# Side-chain replacements in a minibinder for a glutaredoxin-like protein

The target, a glutaredoxin-like protein from Bilateria: MLTLLPRLLHQTKNHHFLRRCCSQRPLPVLTLFTKDPCPLCDEAKEVLEPYKHKFVLQEVDISLPENSVWHDRYKYDIPVFHLNGQFLMMHRVNTNILEKGLAKAERQTTQ

The starting design, a 74-residue minibinder: DEDEEFRRFKKREEREAMRDYARKYRHRLSPGELRRIERLLRRLSDDEMEEAMKVFHDDYYNPARGFRRFLRAQ

Predicted starting complex, target first:
Amino acid sequence: MLTLLPRLLHQTKNHHFLRRCCSQRPLPVLTLFTKDPCPLCDEAKEVLEPYKHKFVLQEVDISLPENSVWHDRYKYDIPVFHLNGQFLMMHRVNTNILEKGLAKAERQTTQ
Amino acid sequence: DEDEEFRRFKKREEREAMRDYARKYRHRLSPGELRRIERLLRRLSDDEMEEAMKVFHDDYYNPARGFRRFLRAQ
């Protein structure tokens, strides 16, 4: 804890991007709350295909015991998406919402 | 606030999502079922829609079965 905190406090806003010096922006994380089986989730991933180069997909299986909080919250709404940890959309991929969220995330990576 | 914005999004999105699902899975639904679904999506209030989504998404997530549960609950 203490060793990591001093470095984090000094470099919190800059460490993630500028420390790489290669100027490549980190891709936002798109989190898909899903389960197996989930045909609507499979459909949503197909809609995401053209955008896959713009994010890193993280899948969270809400049926797993460690994800019970997400199960209780989202079981009637999957597929559910968060972008960089913030709620984005549910039930389906809405390409207008997705495109705006990705553009906003790209603008915020310079911090 | 974020909770209120989430609830407004949910109410607006539920009908549109169900309409998209019905279109996508139309080959697994009868023409009569499709007509009933479209009529209900126009007629149900936002609060009724929210409850219907719970019936649709019950413990097993299968779109065709979900629509049949939705129709039976009406």
């Amino acid at each position: 804890m203490l060793t990591l905190l001093p470095r984090l406090l000094h470099q919190t806003k800059n460490h993630h991007f500028l420390r790489r010096c290669c100027s490549q922006r980190p891709l936002p994380v798109l989190t898909l709350f899903t389960k197996d089986p989930c045909p609507l989730c499979d459909e949503a991933k197909e809609v995401l295909e053209p955008y896959k180069h713009k994010f890193v997909l993280q899948e969270v299986d809400i049926s797993l015991p460690e994800n019970s909080v997400w199960h209780d919250r989202y079981k009637y709404d999957i597929p559910v998406f968060h972008l960089n940890g913030q709620f984005l959309m549910m039930h389906r991929v809405n390409t207008n919402i997705l495109e705006k969220g990705l553009a906003k995330a790209e603008r915020q990576t310079t911090q | 606030d974020e909770d209120e914005e989430f609830r407004r999004f949910k109410k607006r999105e539920e009908r549109e999502a169900m309409r998209d699902y019905a279109r996508k899975y139309r080959h697994r639904l009868s023409p009569g079922e499709l007509r009933r679904i479209e009529r209900l999506l126009r007629r149900l209030s936002d609060d009724e829609m929210e409850e219907a989504m719970k019936v649709f998404h019950d413990d097993y997530y299968n779109p065709a079965r979900g629509f049949r549960r939705f129709l039976r609950a009406q």

The site on the target combined nonpolar surfaces (Pro39 and Leu40; Phe87, Met90 and Ile97), the acidic Glu43, and loops bearing Tyr76, Asp77, His91 and Arg92. The binder met it mainly through helix 1, with further contacts from helices 3 and 4.

Every structure and every effect on binding described here came from computation, not experiment. Each step was made on the best design so far, called the working design, and compared with it.

## 1. Glu16→Ala/Lys24→Arg

In binder helix 1, Glu16 grazed target Arg92, while Lys24 lay against target Glu43 in a salt bridge. Swapped into the working design, the replacements left predicted binding about the same and were not kept. Ala16 remained peripheral, and Arg24 only brushed target Glu43 and Val47, suggesting that the bridge was dispensable in this setting.

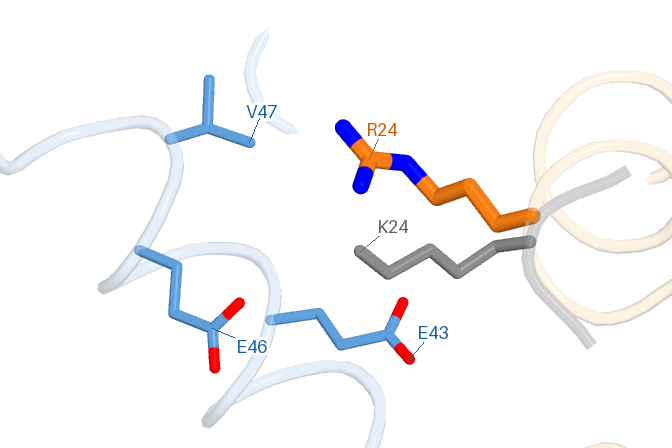
Lys24→Arg is shown with target Glu43, Glu46 and Val47, with the old side chain gray, the new one orange and target residues blue. Throughout, dashed lines are the polar contacts of just the one model drawn; the text counts only contacts that most of the models share.

## 2. Asp20→Ser/Lys24→Arg

Binder Asp20 and Lys24, a turn apart on helix 1, formed salt bridges with target Arg92 and Glu43, respectively. Replacing both made little difference to the modelled interaction, so the working design stayed. Ser20 gave up Arg92, and Arg24 paired with target Glu46 instead. That new pairing may have offset the lost contacts.

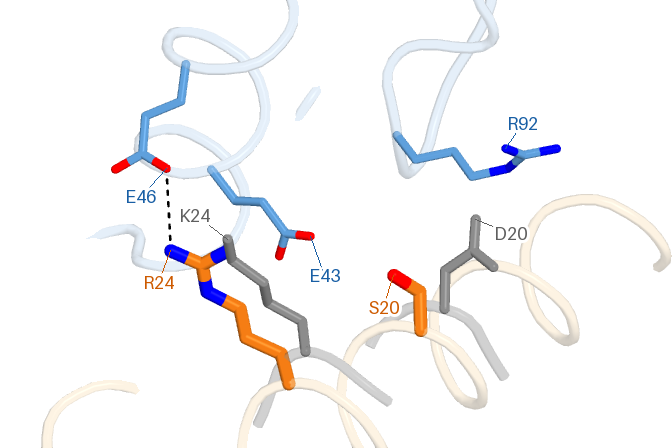
Asp20→Ser/Lys24→Arg is shown with target Glu43, Glu46 and Arg92.

## 3. Tyr25→Val/His57→Leu

Binder Tyr25, in helix 1, hydrogen-bonded to target Glu43, and His57, in helix 3, to the backbone of target Tyr76. The predicted result was a loss of binding, and the pair was dropped. The variant could not be placed reliably on the target. Neither new side chain can form hydrogen bonds, a plausible cause, though their effects were not separated.

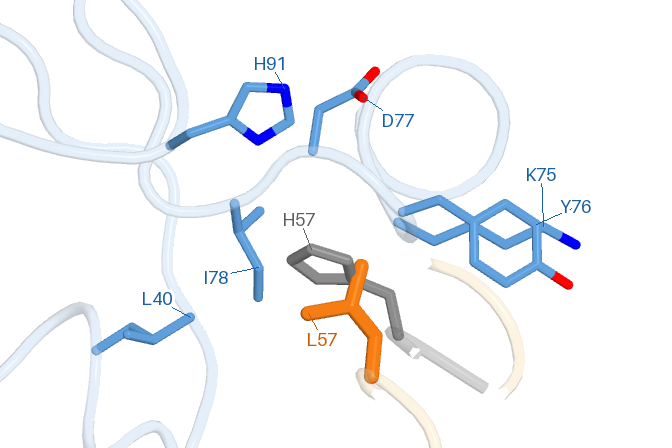
His57→Leu is shown with target Lys75, Tyr76, Asp77 and Ile78.

## 4. Tyr60→His/Tyr61→Leu

Both tyrosines sat in a binder loop and lightly touched target Lys35 and Pro37, with Tyr61 also reaching Pro39. The computed verdict was essentially no change, and neither replacement was retained. His60 settled against target Lys35 while Leu61 skimmed Pro39. In this arrangement, the loop apparently contributed little.

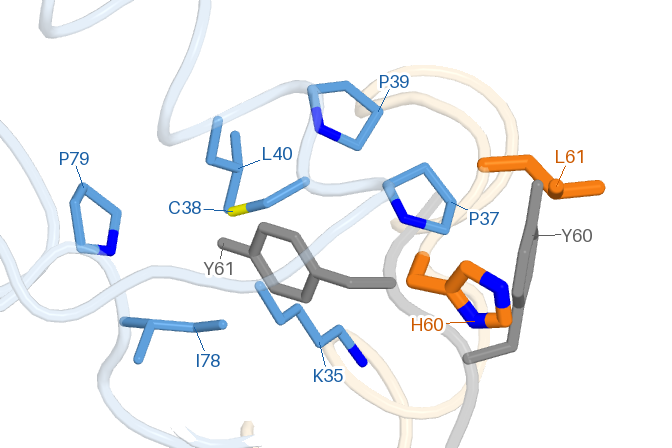
Tyr60→His/Tyr61→Leu is shown with target Lys35, Pro37 and Pro39.

## 5. Lys10→Glu/Glu13→Pro

On binder helix 1, Lys10 formed a salt bridge with target Asp77 and rested on Met90, while Glu13 paired with target Arg92 and rested on His91. Predicted binding decreased sharply, and the variant was discarded. No dependable bound structure emerged. Glutamate probably faced repulsion from target Asp77, and proline would both remove a salt bridge and strain the helix.

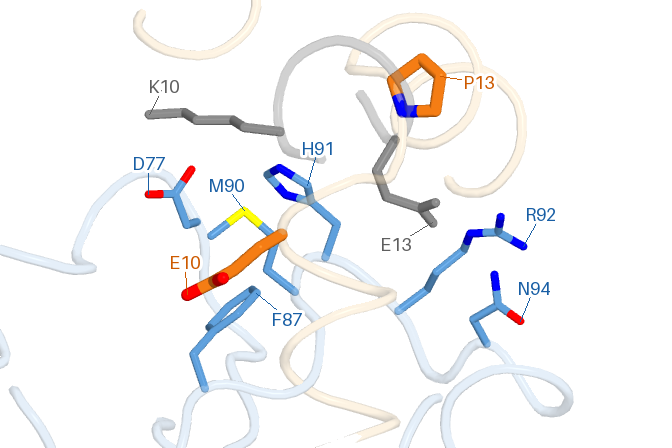
Lys10→Glu/Glu13→Pro is overlaid on the earlier design's pose, with target Asp77, Met90, His91 and Arg92.

## 6. Glu13→Ile/Lys54→Gly

Binder Glu13 engaged target His91 and Arg92, and Lys54, in helix 3, leaned on target Tyr76. Introduced together, the replacements impaired modelled binding and were set aside. The binder's placement was uncertain. Isoleucine cannot pair with arginine by charge, and glycine offers no side chain and tends to loosen helices, so either could have been responsible.

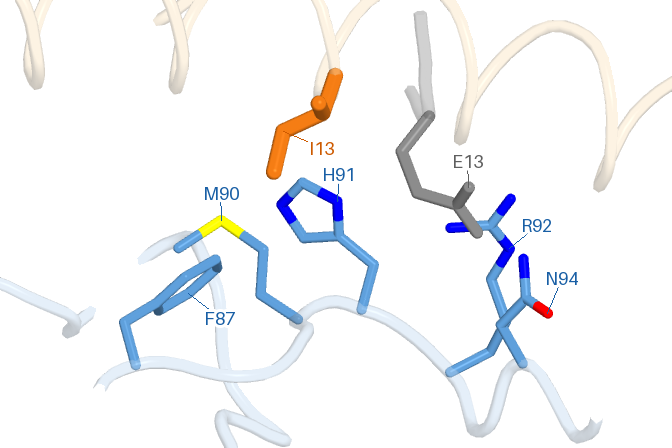
Glu13→Ile is shown with target Met90, His91 and Arg92.

## 7. Lys10→Ile/Tyr61→Leu

Binder Lys10 contacted target Asp77 and Met90, whereas Tyr61 only skirted target Lys35, Pro37 and Pro39. This pair weakened the predicted interaction and was not adopted. The new contacts could not be assigned with confidence. Since Leu61 had been tolerated in step 4, suspicion fell on the loss of lysine's positive charge.

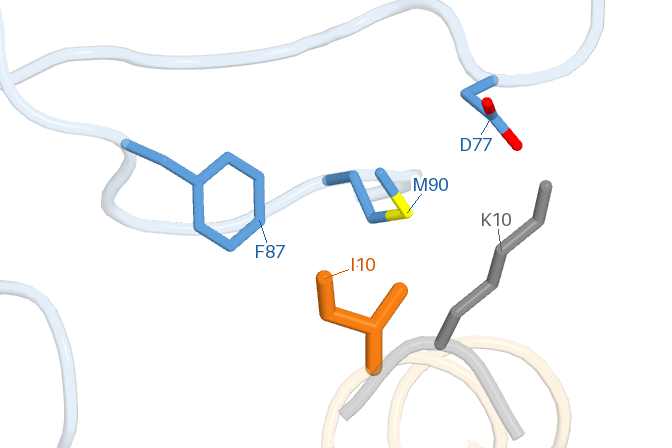
Lys10→Ile is overlaid on the earlier design's pose, with target Asp77, Phe87 and Met90.

## 8. Phe6→Asp/Glu16→Lys

Early in helix 1, binder Phe6 nestled against target Phe87 and Met90; Glu16 only just reached target Arg92. Predicted affinity went down, and the working design stood. The model found no convincing bound arrangement. Putting a charged aspartate against a nonpolar patch was probably costly, although Lys16 might also have repelled target Arg92.

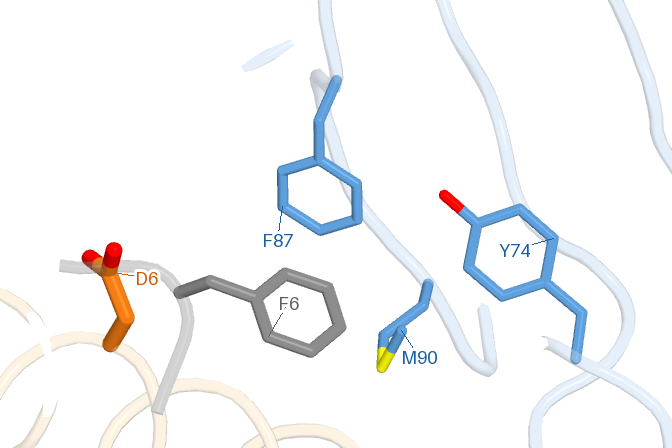
Phe6→Asp is shown with target Tyr74, Phe87 and Met90.

## 9. Phe6→Tyr/Glu16→Trp

The same binder residues were replaced again: Phe6 on target Phe87 and Met90, and Glu16 near target Arg92. The prediction was roughly a tie, and the pair was left behind. Tyr6 preserved both contacts, consistent with this patch suiting an aromatic ring. Trp16 lay against target Arg92, but binder Ala17 and Asp20 lost their packing there, perhaps cancelling any benefit.

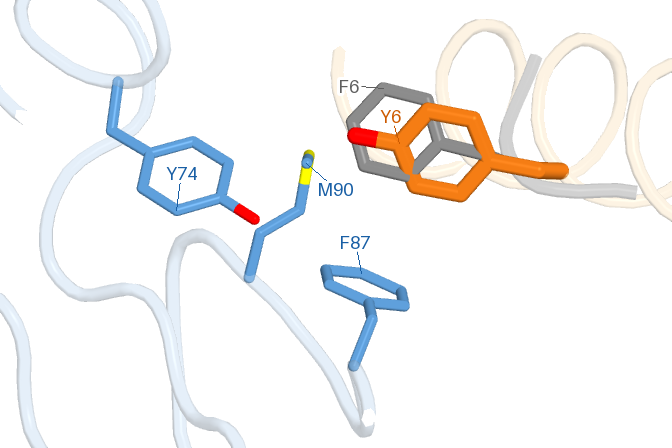
Phe6→Tyr is shown with target Tyr74, Phe87 and Met90.

## 10. Lys24→Arg/Met53→Ile

Binder Lys24 paired with target Glu43, and Met53, in helix 3, grazed target His91. Computed binding hardly moved, so neither replacement was carried forward. Arg24 maintained the salt bridge. Ile53 pressed against target His91 while helix 1 lost some packing against His91 and Arg92, which looked like an even trade.

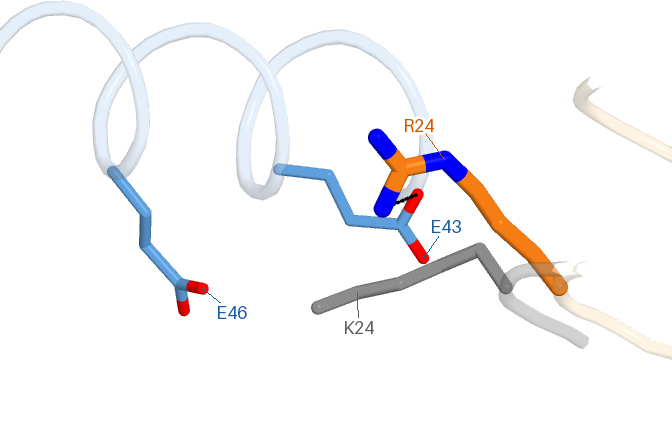
Lys24→Arg is shown with target Glu43 and Glu46.

## 11. Glu16→Asn/Tyr61→Ser

Both binder residues made only glancing contacts, Glu16 with target Arg92 and Tyr61 with target Lys35, Pro37 and Pro39. Placed in the working design, the replacements did not appreciably alter predicted binding and were not kept. Binder Tyr60 gained contact with target Pro39, but Asn16 and Ser61 stayed at the margins, which probably explained the tolerance.

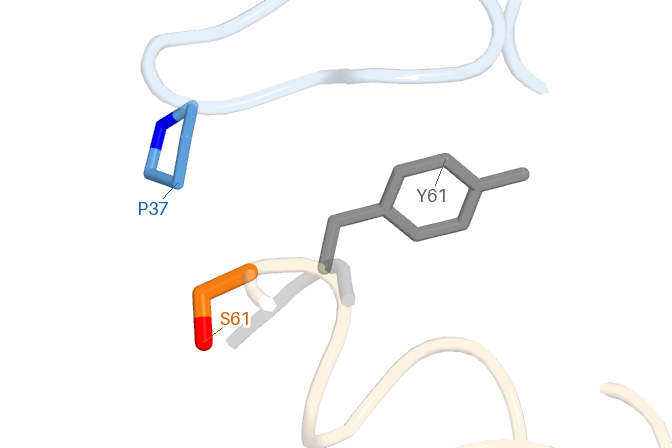
Tyr61→Ser is shown with target Pro37, with the old binder overlaid on the new pose.

## 12. Lys10→Ala/Met53→Lys

Binder Lys10 met target Asp77 and Met90, while Met53 lay at the edge of target His91. The interaction was predicted to weaken, and the variant was rejected. It yielded no trustworthy pose. Lys53 may have contributed, but all three variants lacking Lys10 had fared worse, suggesting that its salt bridge mattered.

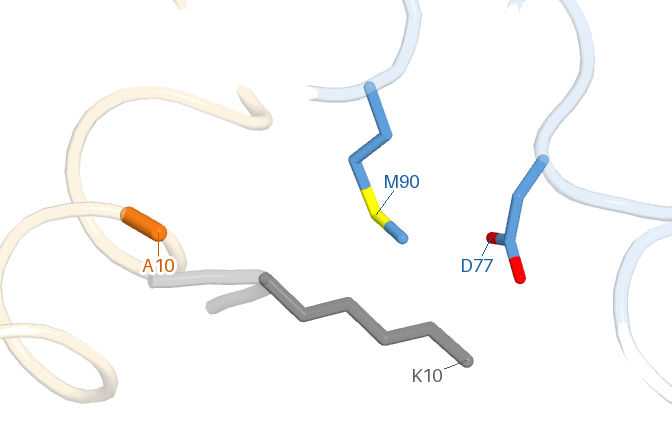
Lys10→Ala is overlaid on the earlier design's pose, with target Asp77 and Met90.

## 13. Glu14→Ala/Tyr61→Ser

Binder Glu14, in helix 1, rested on target His91 with its negative charge close to that of target Asp77. Tyr61 brushed target Lys35, Pro37 and Pro39. Predicted affinity rose greatly, and this variant became the working design.

Ala14 and Ser61 scarcely touched the target, but binder Tyr60 now lay against target Lys75 and Tyr76 and hydrogen-bonded to the Lys75 backbone. Because Ser61 had brought no gain in step 11, relief of charge repulsion by Ala14 was the likelier explanation, although the two replacements may have cooperated.

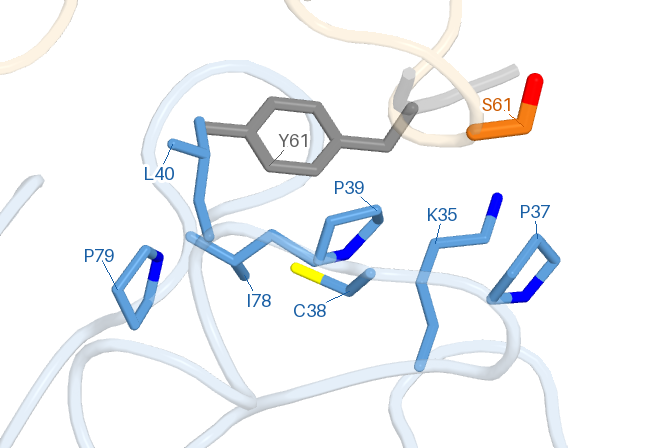
Tyr61→Ser is shown with target Lys35, Pro37 and Pro39.

## 14. Glu13→Asp/Tyr25→Val

In the new working design, binder Glu13 engaged target His91 and Arg92, while Tyr25 touched target Leu40 and hydrogen-bonded to Glu43. The computed verdict was a loss, and both replacements were dropped. Asp13 kept the salt bridge and added a hydrogen bond to target His91, but Val25 made no consistent contact. Together with step 3, this pointed to the missing tyrosine, without clearing the shorter aspartate.

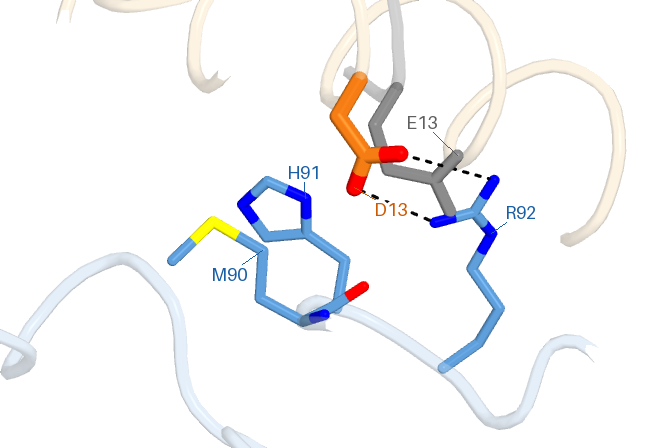
Glu13→Asp is shown with target Met90, His91 and Arg92.

## 15. Glu16→Gln/Ala17→Trp

Midway along binder helix 1, Glu16 skimmed target Arg92 and Ala17 sat against target His91. Modelled binding showed a large decrease, and the pair was discarded. Gln16 stayed peripheral, while Trp17 spread across target Leu40, His91 and Arg92. Binder Tyr21 lost both its packing against His91 and its hydrogen bond to that residue's backbone. The bulky ring probably displaced interactions worth more than those it added.

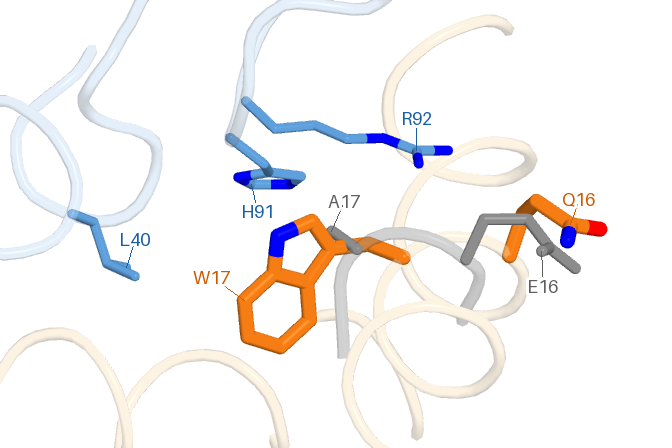
Glu16→Gln/Ala17→Trp is shown with target Leu40, His91 and Arg92.

## 16. Lys24→Arg/Asp58→Glu

By now, binder Lys24 only grazed target Glu43, and Asp58, in a binder loop, lightly touched target Tyr76. Swapped into the working design, the replacements greatly boosted predicted binding and were kept. Arg24 formed a salt bridge with Glu43, while Glu58 remained marginal.

Arginine may have helped here because it restored a bridge that had lapsed, whereas in steps 1, 2 and 10 it replaced a lysine already making one. A contribution from Glu58 could not be excluded, though its contacts offered no explanation.

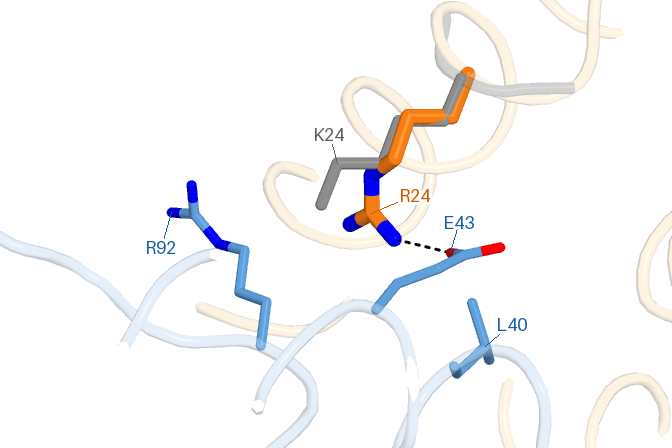
Lys24→Arg is shown with target Leu40, Glu43 and Arg92.

## The final design and what the target favored

The best design overall carried Glu14→Ala/Lys24→Arg/Asp58→Glu/Tyr61→Ser. It was predicted to bind far better than the starting design, with a confidently modelled interface.

Its sequence: DEDEEFRRFKKREAREAMRDYARRYRHRLSPGELRRIERLLRRLSDDEMEEAMKVFHEDYSNPARGFRRFLRAQ

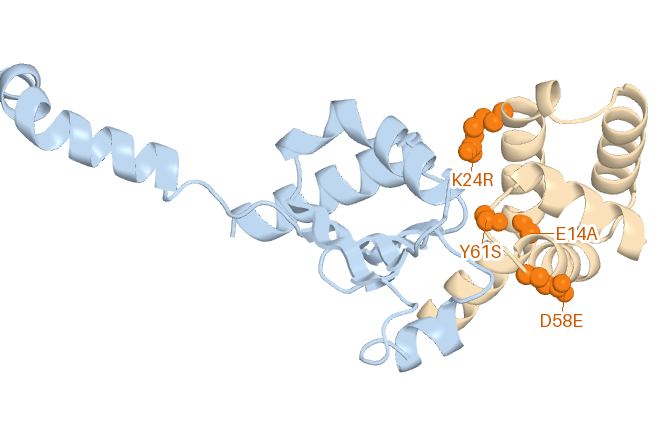
The whole final complex is shown with the target pale blue, the binder pale orange and the side chains that differ from the start as orange spheres.

The predictions favored a binder helix whose charges complemented the target's: lysine at position 10 for target Asp77, glutamate at 13 for target Arg92 and, in the final setting, arginine at 24 for target Glu43. Small, neutral alanines suited binder positions 14 and 17, near target His91.

Aromatic residues carried much of the remaining modelled interface. Binder Phe6 and Phe9 covered the nonpolar patch around target Phe87 and Met90, with tyrosine tolerated at 6. Binder Tyr21 and Tyr25 combined packing with hydrogen bonds to the target's His91 backbone and Glu43, respectively. Binder Tyr60, initially marginal, ended up hydrogen-bonded to the target backbone from Lys75 to Ile78. Binder Lys54 and His57 rested on target Tyr76, and Pro63 on target Pro39 and Leu40. Phe9, Tyr21 and Pro63 were never replaced, so their roles were inferred from contacts alone.

Because replacements came in pairs, single-position preferences remained inferences. Binder positions 16 and 61 appeared permissive. The predictions argued against an acid at 10 or 14 beside target Asp77, a neutral residue at 10, an acid at 6, proline or isoleucine at 13, a bulky ring at 17, and a short nonpolar side chain in place of Tyr25.